The target is a cupin from unclassified Limnohabitans.

Target sequence: MSHASQLPDCDHSPTGIDGVTWNIMGQVYTPKQYDDKQFVWHATFPEESFVPPHTHPEQDEYLSPLNGSVEVVIEGVRTIVRTGEIGYLPKGIPHAFYNNSGKVVQAIFWAEPAGELPALYRRIHNIANPRKVTEISPEFGVVFEQPISSAR

Starting nanobody, numbered sequentially along the chain: QVQLQESGGGLEQPGGSLRLSCATSGVGLRPGGMGWYRQAPGKQRELVATFYSSGATDYADFVEGRFTISRDNAKNTVYLQMNGLRPEDTAVYYCHADFGDVESYRILEYWGQGTQVTVSS

The two are predicted to dock like this:
Amino acid sequence: MSHASQLPDCDHSPTGIDGVTWNIMGQVYTPKQYDDKQFVWHATFPEESFVPPHTHPEQDEYLSPLNGSVEVVIEGVRTIVRTGEIGYLPKGIPHAFYNNSGKVVQAIFWAEPAGELPALYRRIHNIANPRKVTEISPEFGVVFEQPISSAR
Amino acid sequence: QVQLQESGGGLEQPGGSLRLSCATSGVGLRPGGMGWYRQAPGKQRELVATFYSSGATDYADFVEGRFTISRDNAKNTVYLQMNGLRPEDTAVYYCHADFGDVESYRILEYWGQGTQVTVSS
């Protein structure tokens, strides 16, 4: 089976546009193409990677696993997105991700429009503290649900 | 329900050592970060050290290489090895944890009850 034709103006660098690779709380994001209309990135999810519920008020987001599968939760409803499938994450709707596949999963993500996502990833690169990420993210149009605190 | 179980506090001499441990009980949780904060009388609670699920660690500047945080992945337990203790380390040390709940997909924050560390002057 032949591959689909290559898209024009794609970045073929193994490390991303301008040699950029971002460490996003232990996940590896590599930008592949962006302008104001869309942002495309490759993501590597280690085993048990978990992205808590968040919302992109201004962007539709999509993912397609290159291997394995990713559990996606959209407005509380779980689904599995498998290799070769496309998951759709509508703007304004909370979603979360979990790599429960038992292996490292690689996926292509894209968002329309790009918005401030590239700037967000640049800003939170190498920030290990998820609370700091959730504090910063609203400035870039990504809103995480607040943690639930419990008394003993 | 999830609980954080702290142990290892106590009284020590300047230059001495203590090892704090914090274990979690609970199901369906994914560790996001576990560590310690401390609070001396009349002061705000401040970060001491945190171990994140990524393997990264954070230490407060005042630690100055004297404390080491580590995690036993199999037990969801973190340890704080405290060496070179000083009187200014006297405080209540609180275990703190952020967990991803695989059932609700929410981040759950937990605090321990605190363990007293006292370093004599």

All structures and outcomes here come from comparing computed models, not from measurements.

## Design 1: Y52M+H96Y

With Y52M+H96Y, the nanobody is predicted to bind less readily. Its CDR2 residue Y52 originally rests on target A128, N129 and P130, while H96 in CDR3 only grazes target R131. The mutant has no reliable pose, so neither mutation can be singled out. The starting sequence remains the working design.

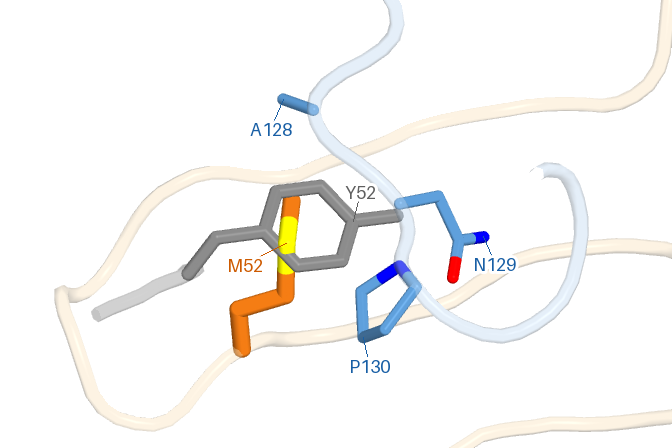
Y52M beside target A128, N129 and P130, with the old side chain gray, the new one orange and target residues blue. Throughout, dashed lines are the polar contacts of just the one model drawn; the text counts only contacts that most of the models share.

## Design 2: Y105K

Y105K seems unfavorable to predicted binding and is dropped. The CDR3 tyrosine lies against target F50, P53, V73, R78 and Y98 and hydrogen-bonds to E71. A charged lysine may suit this partly hydrophobic patch poorly, especially near R78, though the new pose is too uncertain to tell.

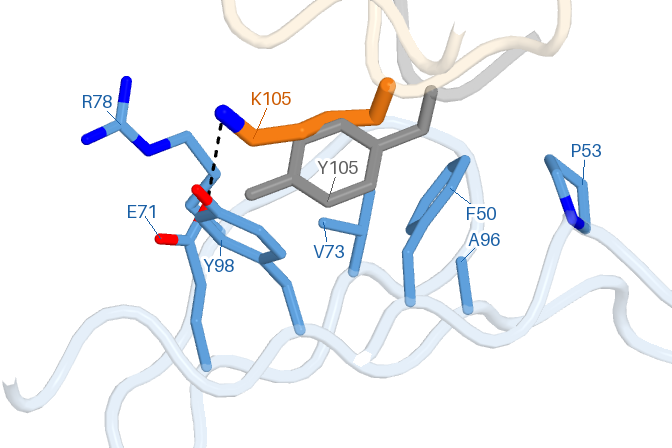
Y105K among target F50, E71, V73, R78 and Y98.

## Design 3: D58E

Introduced into CDR2, D58E is a large improvement for predicted binding. The aspartate only brushes target N129, whereas glutamate forms a salt bridge with target K132. The extra methylene probably gives the same charge the reach it needs. This becomes the working design.

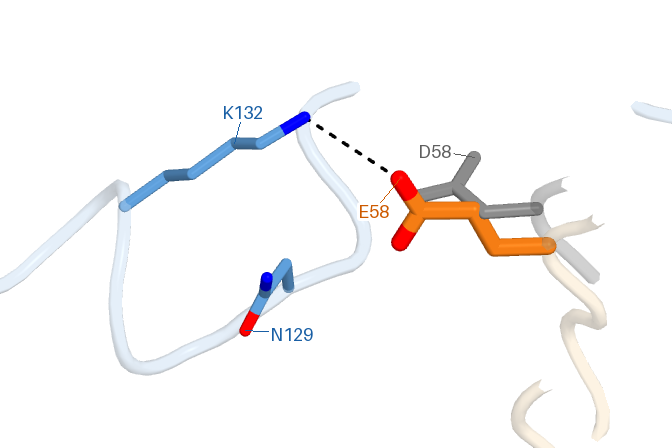
D58E near target N129 and K132.

## Design 4: A56G+G100L+E109D

Add A56G+G100L+E109D, and the nanobody is expected to bind far less readily. Binder D109 keeps the salt bridge to target R131 and the backbone bonds to I148 and S150, but trades its S149 contacts for packing on P147. Binder G56 loses a faint contact with target A128.

The new L100 settles on target F50 and Y98 while binder R30 leaves them, so it may merely displace a neighbor. The damage can't be assigned to one mutation, and none is kept.

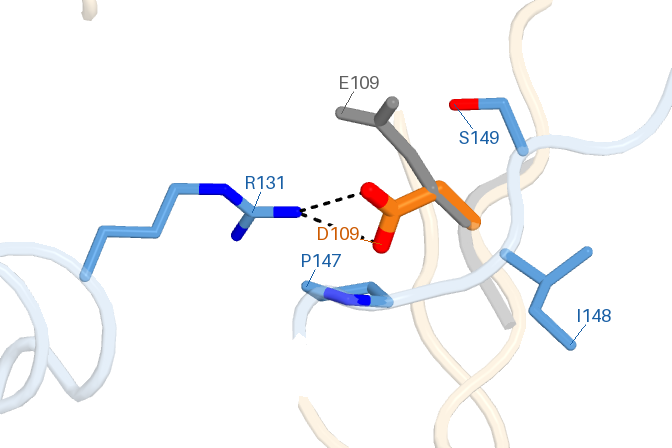
E109D with target R131, P147, I148 and S149.

## Design 5: E58L+Y105W

In the working design, E58L+Y105W looks strongly unfavorable to modelled binding. Leucine cannot keep the salt bridge to target K132. The nanobody also docks differently, with W105 lying on target M25, V51, P52, V133 and F144, away from the tyrosine's patch. Lost charge, added bulk or both could be responsible, and the pair is discarded.

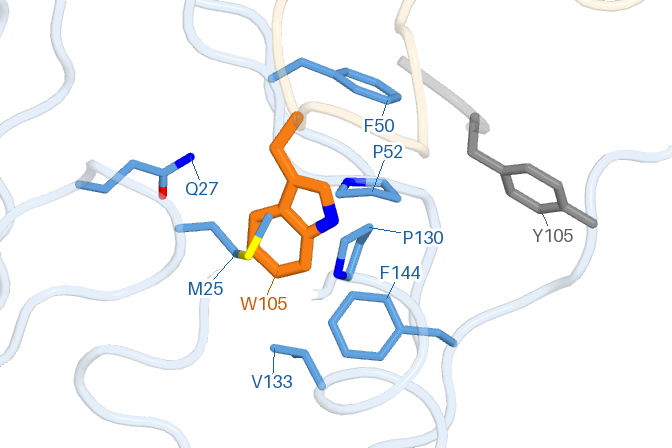
Y105W near target M25, F50, P52, V133 and F144, with the old binder laid onto the new pose.

## Design 6: T57S+D98Q

T57S+D98Q is a major setback for predicted binding and is not retained. Binder T57 has no stable target contact, but D98 forms a salt bridge with target R131. Neutralizing that charge is the likelier cause, although the mutations come together and the mutant cannot be placed reliably.

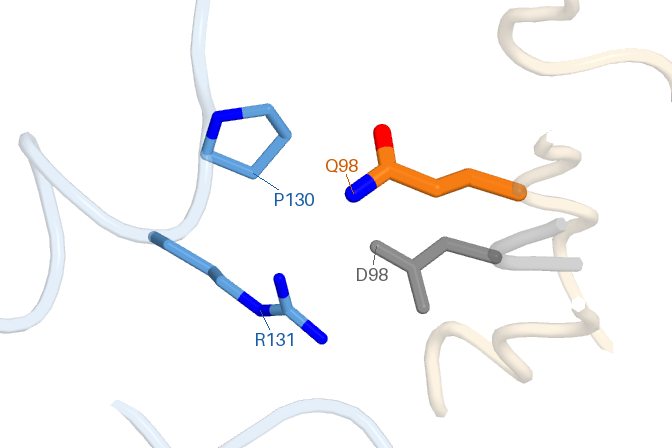
D98Q beside target P130 and R131.

## Design 7: V102I

Carrying V102I, the nanobody is predicted to bind less readily, so valine stays. In the working design this CDR3 valine has no persistent contact. Isoleucine reaches target Y98 and hydrogen-bonds through its backbone to target R78, while binder R30 gains a salt bridge to target E48. These gains don't explain the decline.

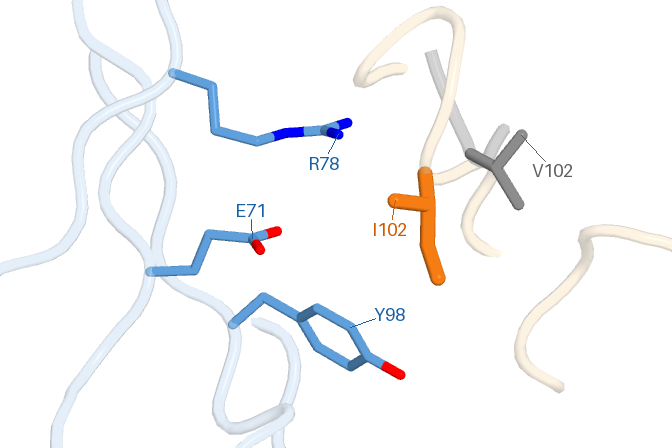
V102I near target E71, R78 and Y98.

## Design 8: R30N+P31A+Y110R

R30N+P31A+Y110R appears favorable to predicted binding. In CDR1, N30 largely gives up the arginine's hold on target F50 and Y98, but binder L29 takes over both rings and A31 also meets F50. Binder R110 sits against target S150, as the tyrosine did.

Nonpolar side chains may cover the aromatic patch better, though no mutation is isolated. All three carry forward, even though binder E58 loses its salt bridge to target K132.

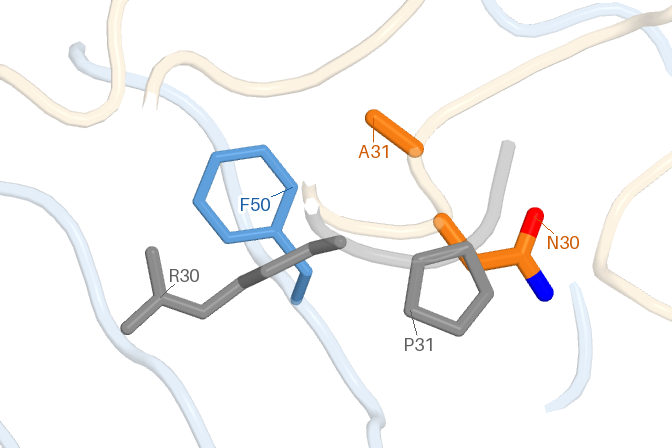
R30N+P31A at target F50, with the old binder laid onto the new pose.

## Design 9: R106H

Introduced into CDR3, R106H is a roughly neutral change for computed binding. Arginine pairs with target E145, leans on I148 and hydrogen-bonds to the Q146 backbone. Histidine keeps only target E145, through packing and a hydrogen bond, which apparently suffices. The working design retains arginine.

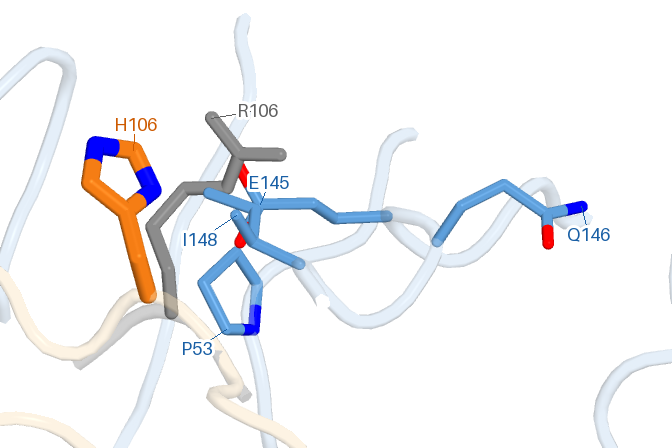
R106H with target P53, E145, Q146 and I148.

## Design 10: N30R+G32W

With N30R+G32W, the nanobody is expected to bind more readily. Where glycine hardly reached target P130, W32 spans target F50, P52, P130 and T134. The restored R30 rests on target E48 and F50 and hydrogen-bonds to N100 and the E48 backbone.

Binder L29 and A31 lose their aromatic contacts, but a broad indole against phenylalanine and prolines, together with the new polar bonds, plausibly outweighs that. Both mutations join the working design.

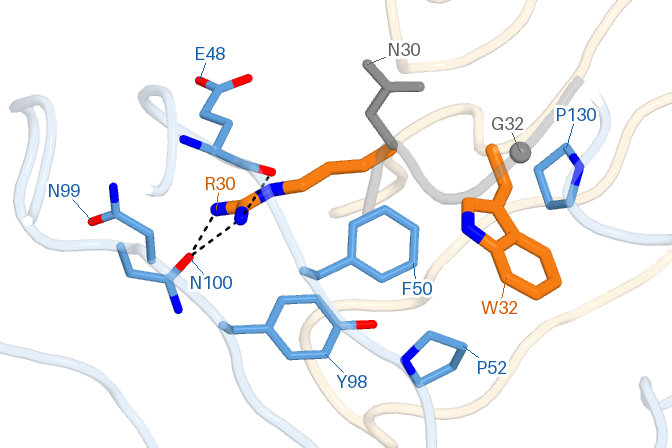
N30R+G32W among target E48, F50, P52, N100 and P130.

## Design 11: Y52V

Y52V seems highly unfavorable to modelled binding and is rejected. Valine still touches target A128 and P130 and adds M25, but loses the tyrosine's packing and hydrogen bond at N129. The pose shifts, and binder R30 lets go of target E48 and N100. New contacts form elsewhere without making up the loss, suggesting that tyrosine helps set the docking position.

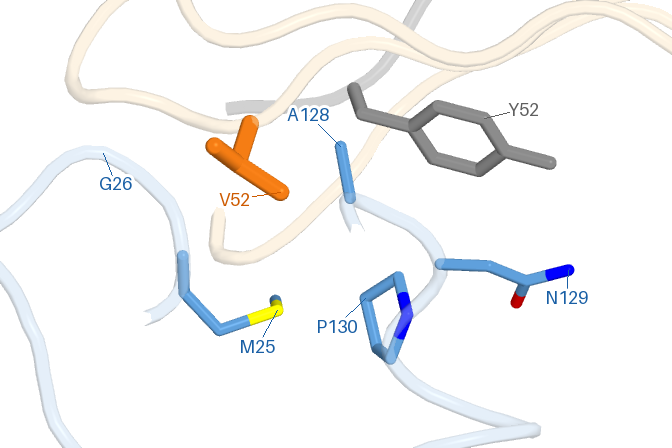
Y52V beside target M25, A128, N129 and P130.

## Design 12: Y105S

In this binder, Y105S is about neutral for predicted binding. Serine keeps contact with target V73 but loses R78, Y98 and the hydrogen bond to E71. The ring thus seems dispensable here. Lysine's earlier cost may reflect its charge, or a background without W32. Tyrosine stays in the working design.

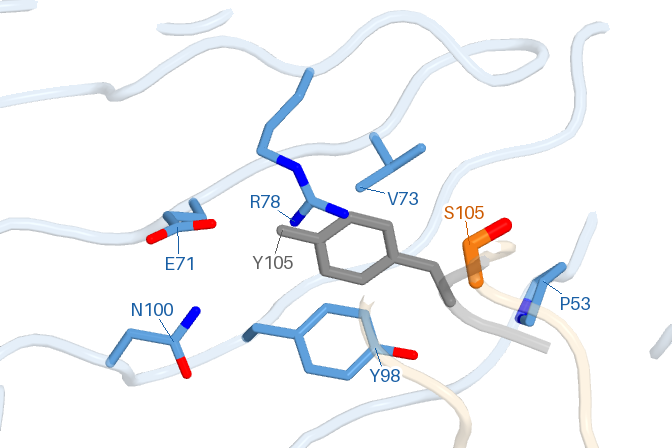
Y105S with target E71, V73, R78 and Y98.

## Design 13: Y52Q

Make Y52Q, and the nanobody is predicted to bind far less readily. Glutamine lies against target N129 and P130, but misses A128 and the N129 hydrogen bond. Since valine also falls short, this loop probably favors a rigid ring combined with hydrogen bonding. Binder Y52 is kept.

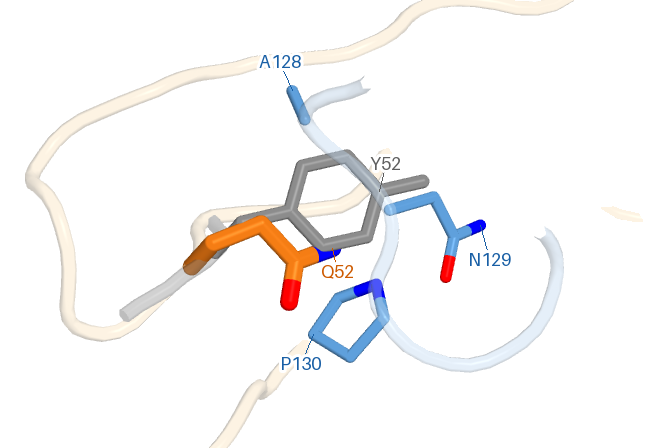
Y52Q against target A128, N129 and P130.

## Design 14: R30Q+A56G+D98G

Placed in the working design, R30Q+A56G+D98G looks very unfavorable to computed binding. Binder Q30 loses the hydrogen bonds to target E48 and N100, G98 loses the salt bridge to target R131, and G56 still just skims target A128. Binder W32 also comes off target F50 and P52.

Both designs that remove binder D98 fare badly, which suggests its charge matters, but neither isolates it. All three mutations are dropped.

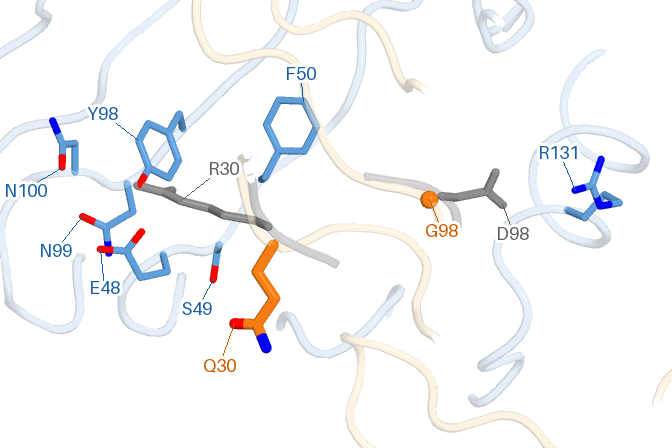
R30Q+D98G with target E48, F50, N100 and R131.

## Design 15: Y52V+Y105Q

Y52V+Y105Q is a setback for predicted binding and is not adopted. As with Y52V alone, the pose shifts and the bonds to target N129, E48 and N100 disappear. Binder Q105 leaves the tyrosine's patch for target P53, E75 and P94. The decline is milder than with Y52V alone, so glutamine may partly compensate in the shifted pose.

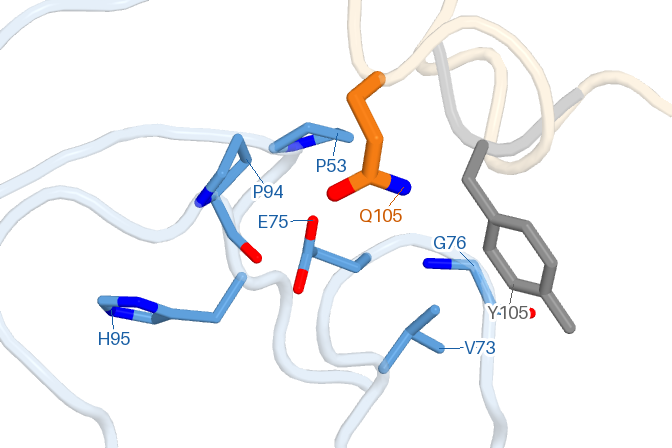
Y105Q near target P53, E75 and P94, with the old binder laid onto the new pose.

## Design 16: R106Y

With R106Y, the nanobody is expected to bind less readily, so arginine stays. Tyrosine holds on to target I148 but loses E145, and binder R110 slips off target S150. Given that histidine kept target E145 and was tolerated, losing that partner is the likely problem.

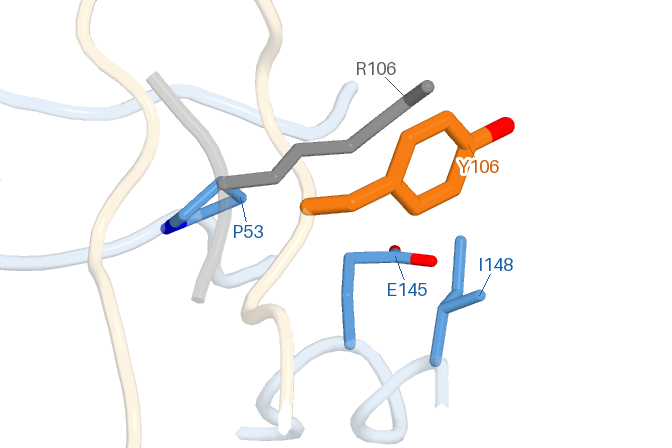
R106Y beside target P53, E145 and I148.

## What the predictions favor

The best overall is design 10, which differs from the start by P31A+G32W+D58E+Y110R. It is predicted to bind far better than the starting nanobody, with a confidently modelled interface.

Final sequence: QVQLQESGGGLEQPGGSLRLSCATSGVGLRAWGMGWYRQAPGKQRELVATFYSSGATEYADFVEGRFTISRDNAKNTVYLQMNGLRPEDTAVYYCHADFGDVESYRILERWGQGTQVTVSS

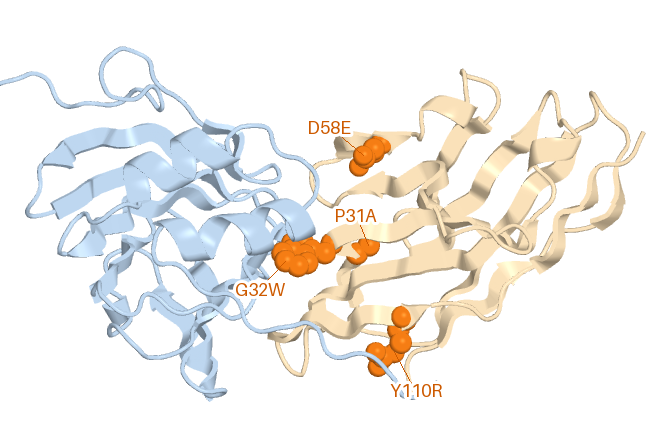
The final complex, with the target pale blue, the binder pale orange and side chains that differ from the start as orange spheres.

In CDR1, the predictions favor a pair: a large aromatic at 32 over target F50, P52 and P130, and arginine at 30 reaching target E48 and N100. In CDR2 they favor tyrosine at 52 against target A128 to P130. Glutamate beats aspartate at binder position 58, although its salt bridge doesn't persist.

In CDR3, the favored designs keep acidic D98 and E109 facing target R131, though these are only changed alongside other mutations. Hydrophobic binder residues I107 and L108, never varied, line target P147 and I148. Binder position 106 does best with a hydrogen-bond donor that engages target E145, either arginine or histidine, while 105 accepts tyrosine or serine.

The models argue against valine or glutamine at binder position 52, isoleucine at 102, lysine at 105 and tyrosine at 106, and more tentatively against neutralizing D98 or shortening E109.